# Nanobody design review: UPF0235 protein E6J17_04835

Target, UPF0235 protein E6J17_04835 from the Terrabacteria group: MTENEVRFAVRLTPRGGSDAVEGVVDGVLRARVAAPPVEGAANQALLRLLADELGVARRAVRLVAGAAGRQKLVVVEGMTPGEVLARWPGLRV

Starting nanobody, numbered sequentially along the chain: EVQLVESGGGLVQAGESLRLSCAASGSLFGLKSMGWYRQPPGKQREGVAAIYRDGLIWYAESVKGRFAISKANAKNTVYLQMNSLRPEDTAVYYCKVTVGDNEYWGQGTQVTVSS

This is the structural model for those sequences.
């Protein structure tokens, strides 16, 4: 249906007490999740958090890089850069 | 399941207004967003406006200041008020709703703006 996708970097803090987007620092989205950093649990919690925040289907949000580290590259399908920037001003998209 | 019905399209002259409606039937439990997209003749579909679950509203730069999105929660209906229409606003307009892990689209309604 759409050809639009947006890629951006995320710095993820696992075991953070709750799931939340914390803001943007130097063009990078800061997020935390309660899930521990084991067996991809933190990654899955991140992708769900971002889908909920952006108002898109879970399958529209995917991890492209950084599965093992705190720095992630995420892609969102079906959104324009403007839609993402409306939520998170300052994010490098 | 969610079904969407758009209405309110038609032929108008430049400078006039139209109001599109999108009535949703079915359960909206887990609603994430509602929005409008358009496909101009011979071009790709593009986003026009969206309302998110937390009340954030987004507009494409080309329509900002002229179009207004709103919703009537009691009626499960989203509206697009289109003022100061221009020929370049000519397109098929689609309603999109995201509920849980699913997105739903309306059938589309034609808007034609003559100069």

Nothing was measured in a lab: all structures and outcomes here are computed predictions.

## CDR3 and CDR1 along the target's Gly55 loop

The predicted effect of L56T, D101Y and E103Y on binding was detrimental. In the starting binder, CDR2 Leu56 lay against target Arg87, while in CDR3 the backbone of Asp101 hydrogen-bonded to target Arg59 and Glu103 grazed it. The variant could not be placed reliably. Removing two acids near an arginine may have hurt, but no substitution was isolated.

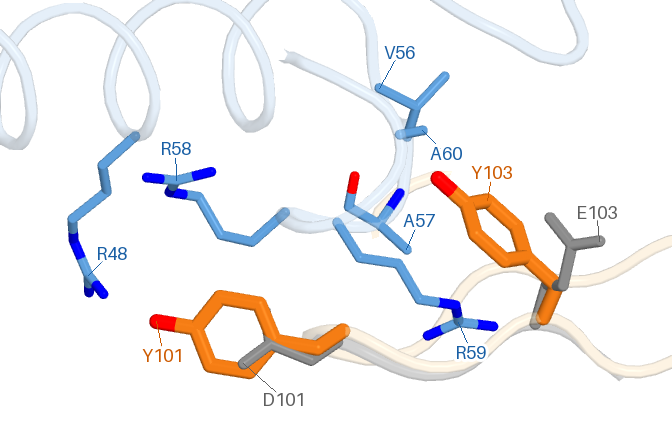
D101Y and E103Y overlaid on the earlier pose near target Arg48, Arg58 and Arg59, with old side chains gray, new ones orange and target residues blue. Each close-up shows one of several predicted models, with close polar atoms joined by dashes; some don't hold up in repeat predictions, and the text doesn't count them.

Against the starting design, S33Y, T98L and D101L were predicted to make a much poorer binder. CDR1 Ser33 had hydrogen-bonded to the backbone of target Gly55, and CDR3 Thr98 had rested on Val56 in the same target loop. With bulkier side chains at both positions and the charge of binder Asp101 gone, no dependable pose emerged.

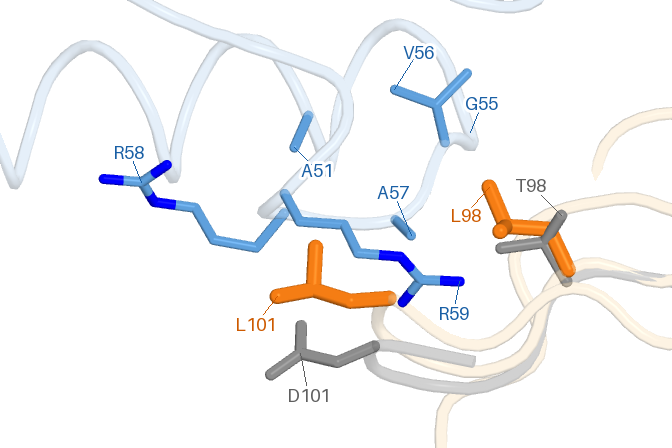
D101L and T98L overlaid on the earlier pose beside target Gly55, Val56 and Arg59.

With K96S, the binder was expected to bind far less readily, and its placement became uncertain. Lys96 in CDR3 had only brushed target Gly78, so its contacts did not explain the loss.

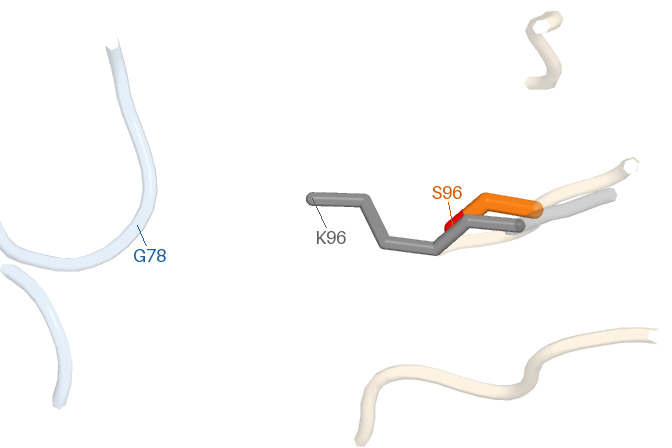
K96S beside target Gly78.

S33L with R53N gave a much looser predicted hold, again without a settled pose. Leucine could not supply the side-chain hydrogen bond that serine can offer the target's Gly55 backbone. CDR2 Arg53 had hardly met target Asp52, though its charge may have suited that acidic surface. Either substitution could have been responsible.

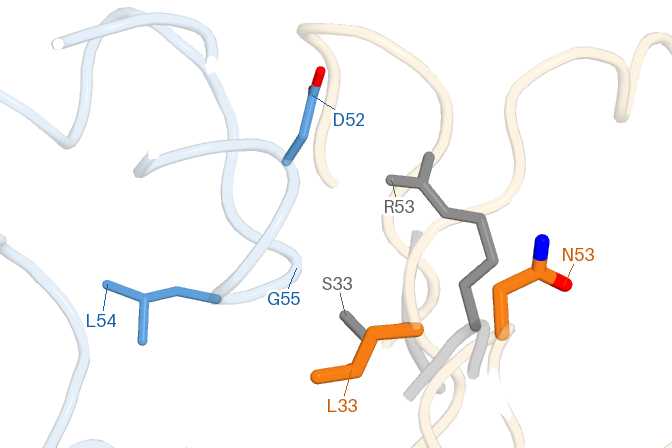
S33L and R53N near target Asp52, Leu54 and Gly55.

For S33R with M34A, modelled binding showed a gain over the starting design. Binder Arg33 still lay on target Gly55 and now formed a salt bridge with Glu83, on a target helix. The Ser33 hydrogen bond disappeared, but binder Thr98 gained one to the Gly55 backbone. CDR1 position 34 made no lasting contact as either residue. Arginine's reach and charge were a plausible cause, though it was not tested alone. Both substitutions were carried forward.

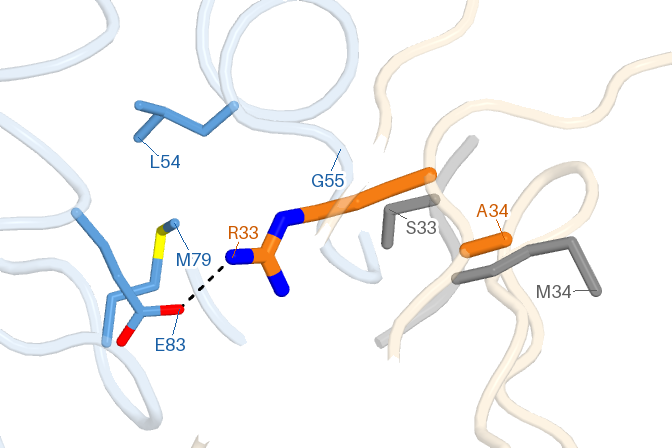
S33R and M34A with target Gly55, Met79 and Glu83.

## CDR2 and CDR3 between target Leu54 and Arg87

The predicted effect of Y52T and L56T, both in CDR2, was about neutral. Binder Tyr52 had packed against target Leu54, whereas Thr52 only skimmed Glu53 and Leu54. Binder Thr56 kept the contact with target Arg87 and added Ala86. New hydrogen bonds from binder Arg33 and Asp101 to the backbone of target Leu54 and Arg58, respectively, may have offset the lost ring. The pair was not kept.

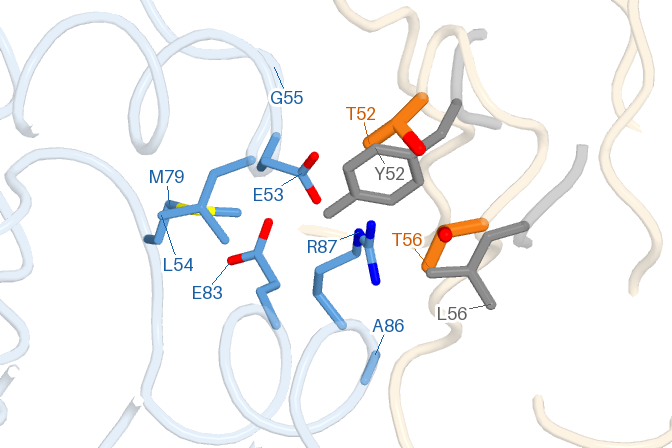
Y52T and L56T near target Leu54, Ala86 and Arg87.

Against the best design so far, T98V was predicted to leave the binder essentially unchanged. Valine, similar in shape to threonine, kept the packing on target Gly55 and Val56 without the hydrogen bond to Gly55. That bond therefore seemed dispensable, and Thr98 stayed.

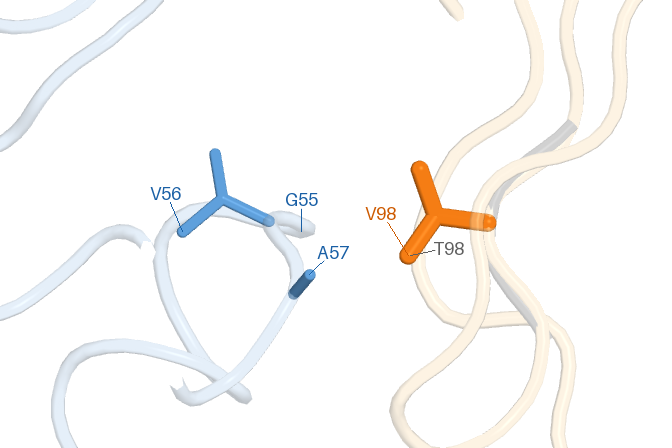
T98V against target Gly55, Val56 and Ala57.

With Y52D, the binder was expected to bind more readily. Binder position 52 traded packing on target Leu54 for a salt bridge with Arg87, which also paired with binder Asp54. The charge pairing apparently outweighed the tyrosine's contact, and this became the best design so far.

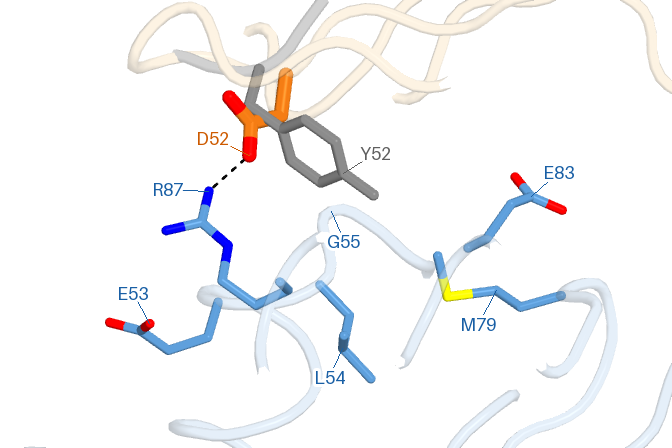
Y52D with target Leu54, Glu83 and Arg87.

L56Y with T98W gave a far looser predicted hold. Binder Leu56 had rested on target Arg87 and Thr98 on Val56. The two large rings may have crowded these contacts, but without a trustworthy pose neither could be singled out.

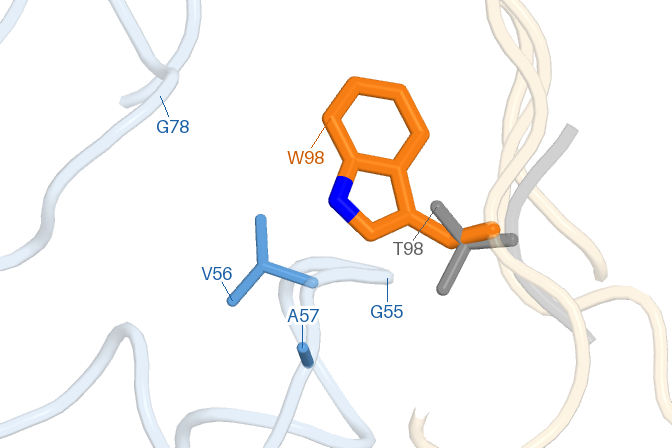
T98W near target Gly55, Val56, Ala57 and Gly78.

## The binder's face toward target Asp52, Glu83 and Arg87

For A50H, modelled binding showed a large loss relative to the best design so far. CDR2 Ala50 had only just reached target Glu83, and the histidine variant could not be positioned with confidence. In this background, the ring may have disturbed the salt bridge between Glu83 and binder Arg33.

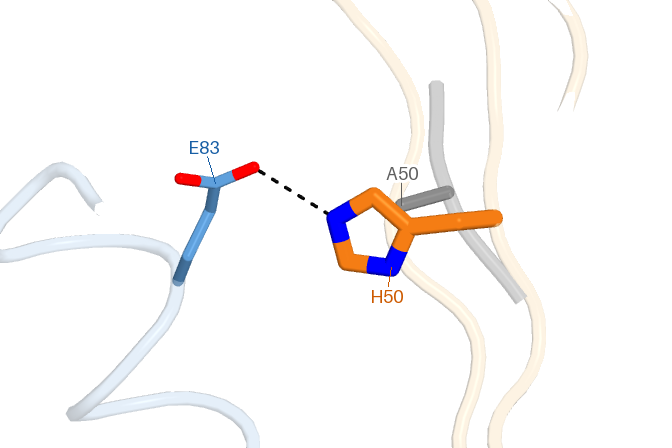
A50H beside target Glu83.

The predicted effect of K32S, R33V and W58Y was strongly detrimental. CDR1 Lys32 had formed a salt bridge with target Asp52 and a hydrogen bond to the Val56 backbone, despite sitting near the like-charged Arg48. Binder Arg33 had paired with target Glu83, and CDR2 Trp58 had covered Glu83 and Ala86. Losing two positive charges and shrinking the ring left no reliable pose.

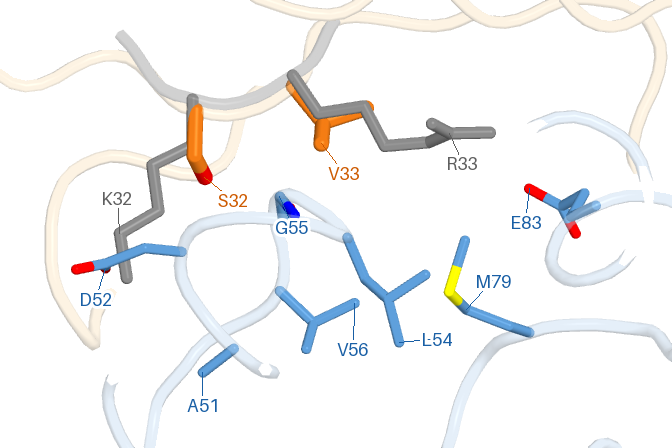
K32S and R33V overlaid on the earlier pose near target Asp52, Gly55 and Glu83.

Against the best design so far, R33Y, D54W and L56G were predicted to make a much poorer binder, with no clear placement. They removed the charges that paired with target Glu83 and Arg87, along with the leucine side chain lying on Arg87. Aromatic bulk seemed a poor replacement, though the individual costs were unknown.

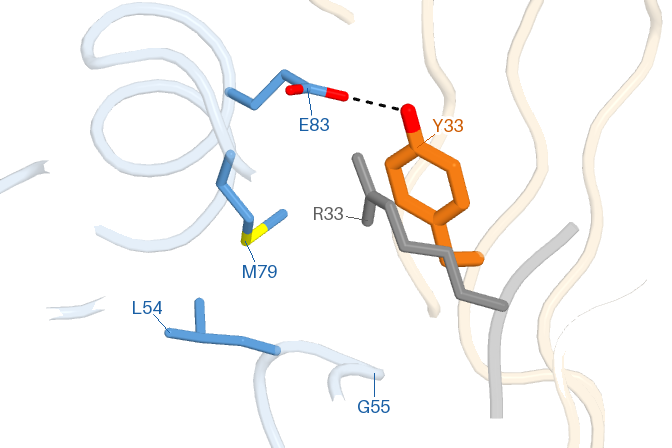
R33Y near target Gly55, Met79 and Glu83.

With R53Y, W58K and D101W, the binder was expected to bind far less readily. Binder Arg53 had by then been hydrogen-bonding to the backbone of target Asp52, and binder Asp101 had a salt bridge with target Arg48 besides its bond to Arg59. The variant also swapped the broad ring over target Glu83 and Ala86 for a flexible lysine. Its pose was too uncertain to apportion the loss.

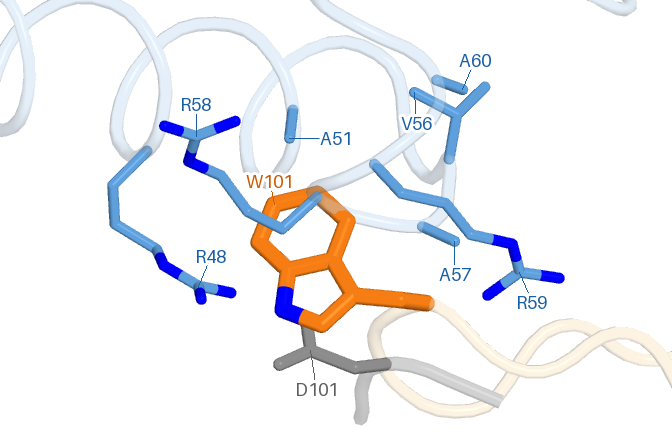
D101W overlaid on the earlier pose near target Arg48, Arg58 and Arg59.

R33S, D52Y and T98V gave a looser predicted hold. Binder Ser33 regained its hydrogen bond to target Gly55, Tyr52 packed on target Leu54 and hydrogen-bonded to Glu83, and Val98 touched target Val56 and Ala57. Since T98V alone had been neutral, the likelier cause was losing the salt bridges from binder positions 33 and 52.

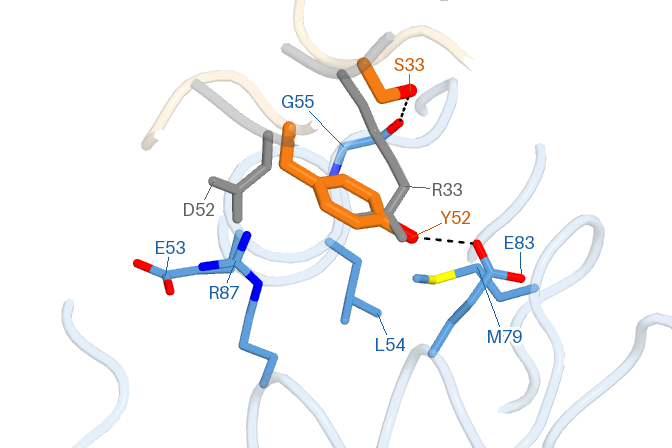
D52Y and R33S with target Leu54, Gly55, Glu83 and Arg87.

For A50H, D52W and T98V together, modelled binding showed a large gain over the best design so far. Binder His50 packed against target Glu83 and hydrogen-bonded to it. Binder Trp52 gave up the aspartate's salt bridge, but lay across target Leu54 and Arg87 and hydrogen-bonded to the Leu54 backbone, as an indole NH can. Binder Arg33 left Glu83 to bond with the backbone of target Leu54 and Gly55, while Val98 covered Gly55 and Val56.

A50H alone had been a large predicted loss and T98V neutral, so context mattered. Histidine may have fitted once Arg33 had other partners, but D52W was never isolated and the gain belonged to the set. All three were carried forward.

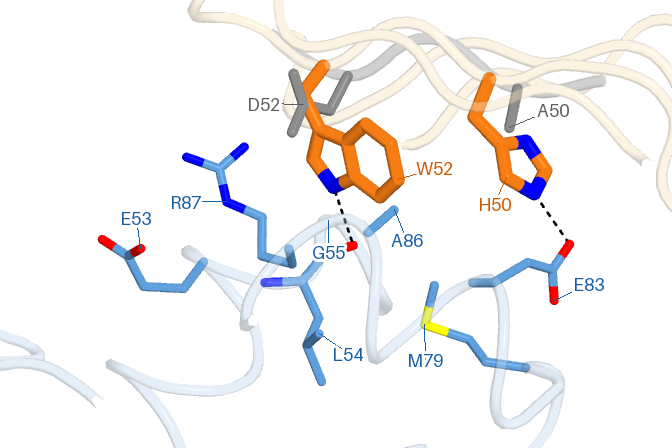
D52W and A50H with target Leu54, Glu83 and Arg87.

## Around the target's Leu54–Ala57 backbone

The predicted effect of L56F and V98L was strongly detrimental. Each added a contact, binder Phe56 with target Ala86 and Leu98 with target Ala57. However, binder Lys32 lost its packing on target Asp52 and its hydrogen bond to the Val56 backbone. The extra bulk may have shifted CDR1 out of place.

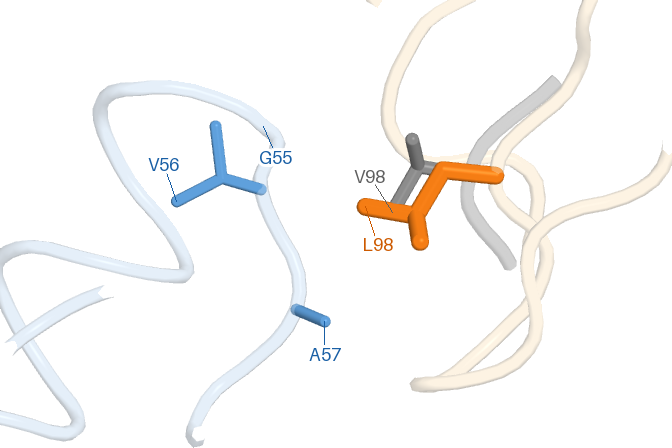
V98L against target Gly55, Val56 and Ala57.

Against the best design so far, R33K, R53T and D54E were predicted to make a poorer binder. Binder Lys33 kept the bonds to the target's Leu54 and Gly55 backbone, and Glu54 kept the salt bridge with target Arg87. Binder Thr53 lost only a marginal contact with target Asp52, and Trp52 gained a bond to the backbone of target Glu53. These contacts did not account for the decline.

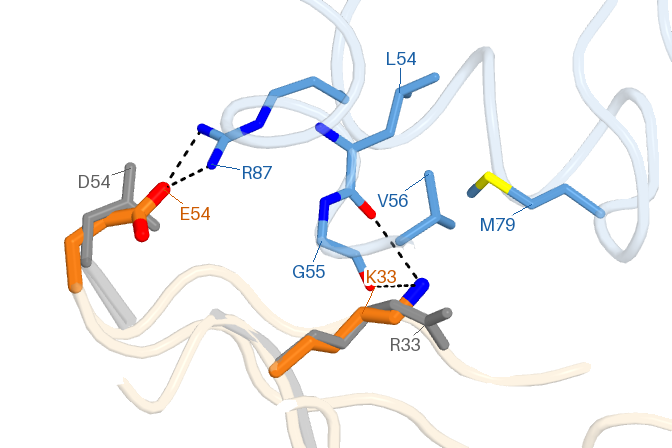
R33K and D54E with target Leu54, Gly55 and Arg87.

With R53H and V98Y, the binder was expected to bind less readily. Binder His53 grazed target Arg87 instead of Asp52, while Tyr98 reached target Ala57 and hydrogen-bonded to the Val56 backbone. Binder Lys32 lost its own bond to that backbone, Trp52 lost its packing on target Leu54, and Asp101 came close to the like-charged target Asp52. As in the Leu98 variant, a larger residue apparently gained contacts at its neighbors' expense.

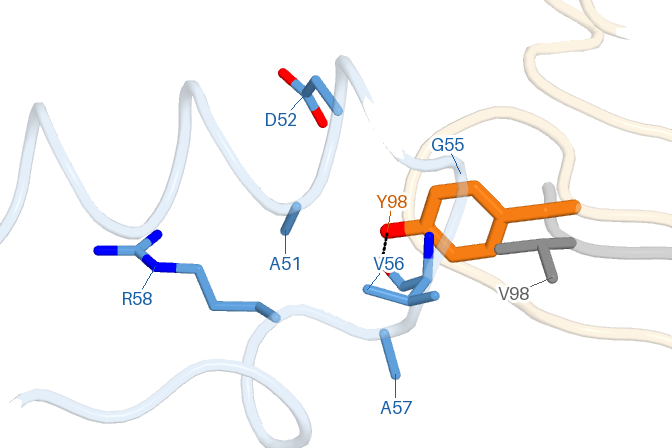
V98Y near target Asp52, Gly55, Val56 and Ala57.

## What the predictions favor on this target

The best design overall carried S33R, M34A, A50H, Y52W and T98V relative to the start. It was predicted to bind far better, with a confidently modelled interface.

Final sequence: EVQLVESGGGLVQAGESLRLSCAASGSLFGLKRAGWYRQPPGKQREGVAHIWRDGLIWYAESVKGRFAISKANAKNTVYLQMNSLRPEDTAVYYCKVVVGDNEYWGQGTQVTVSS

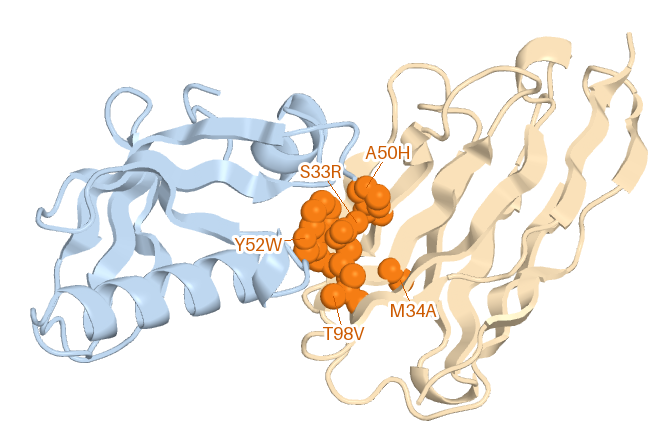
The final complex, with the target pale blue, the binder pale orange and side chains that differ from the start as orange spheres.

Along the target's Asp52–Val56 stretch, the predictions favored long, basic CDR1 side chains: Lys32 to pair with target Asp52 and bond to the Val56 backbone, and Arg33 to bond to the Leu54 and Gly55 backbone. Binder position 98 suited a compact valine or threonine over target Gly55 and Val56.

On the target's Glu83–Arg87 helix, they favored CDR2 rings with polar groups: His50 at Glu83, Trp58 over Glu83 and Ala86, and Trp52 spanning Leu54 and Arg87. His50 helped only as part of the set with Trp52 and Val98. Target Arg87 was also well served by an acid at binder position 54 and a modest side chain at 56, while the backbone of binder Asp101 held target Arg59.

The predictions argued against replacing binder Lys96 with serine and, on the evidence of combined substitutions only, against enlarging positions 56 or 98 or replacing Arg53 or Asp101. They gave no reason to chase extra contacts that cost Lys32 its hold on the target's backbone.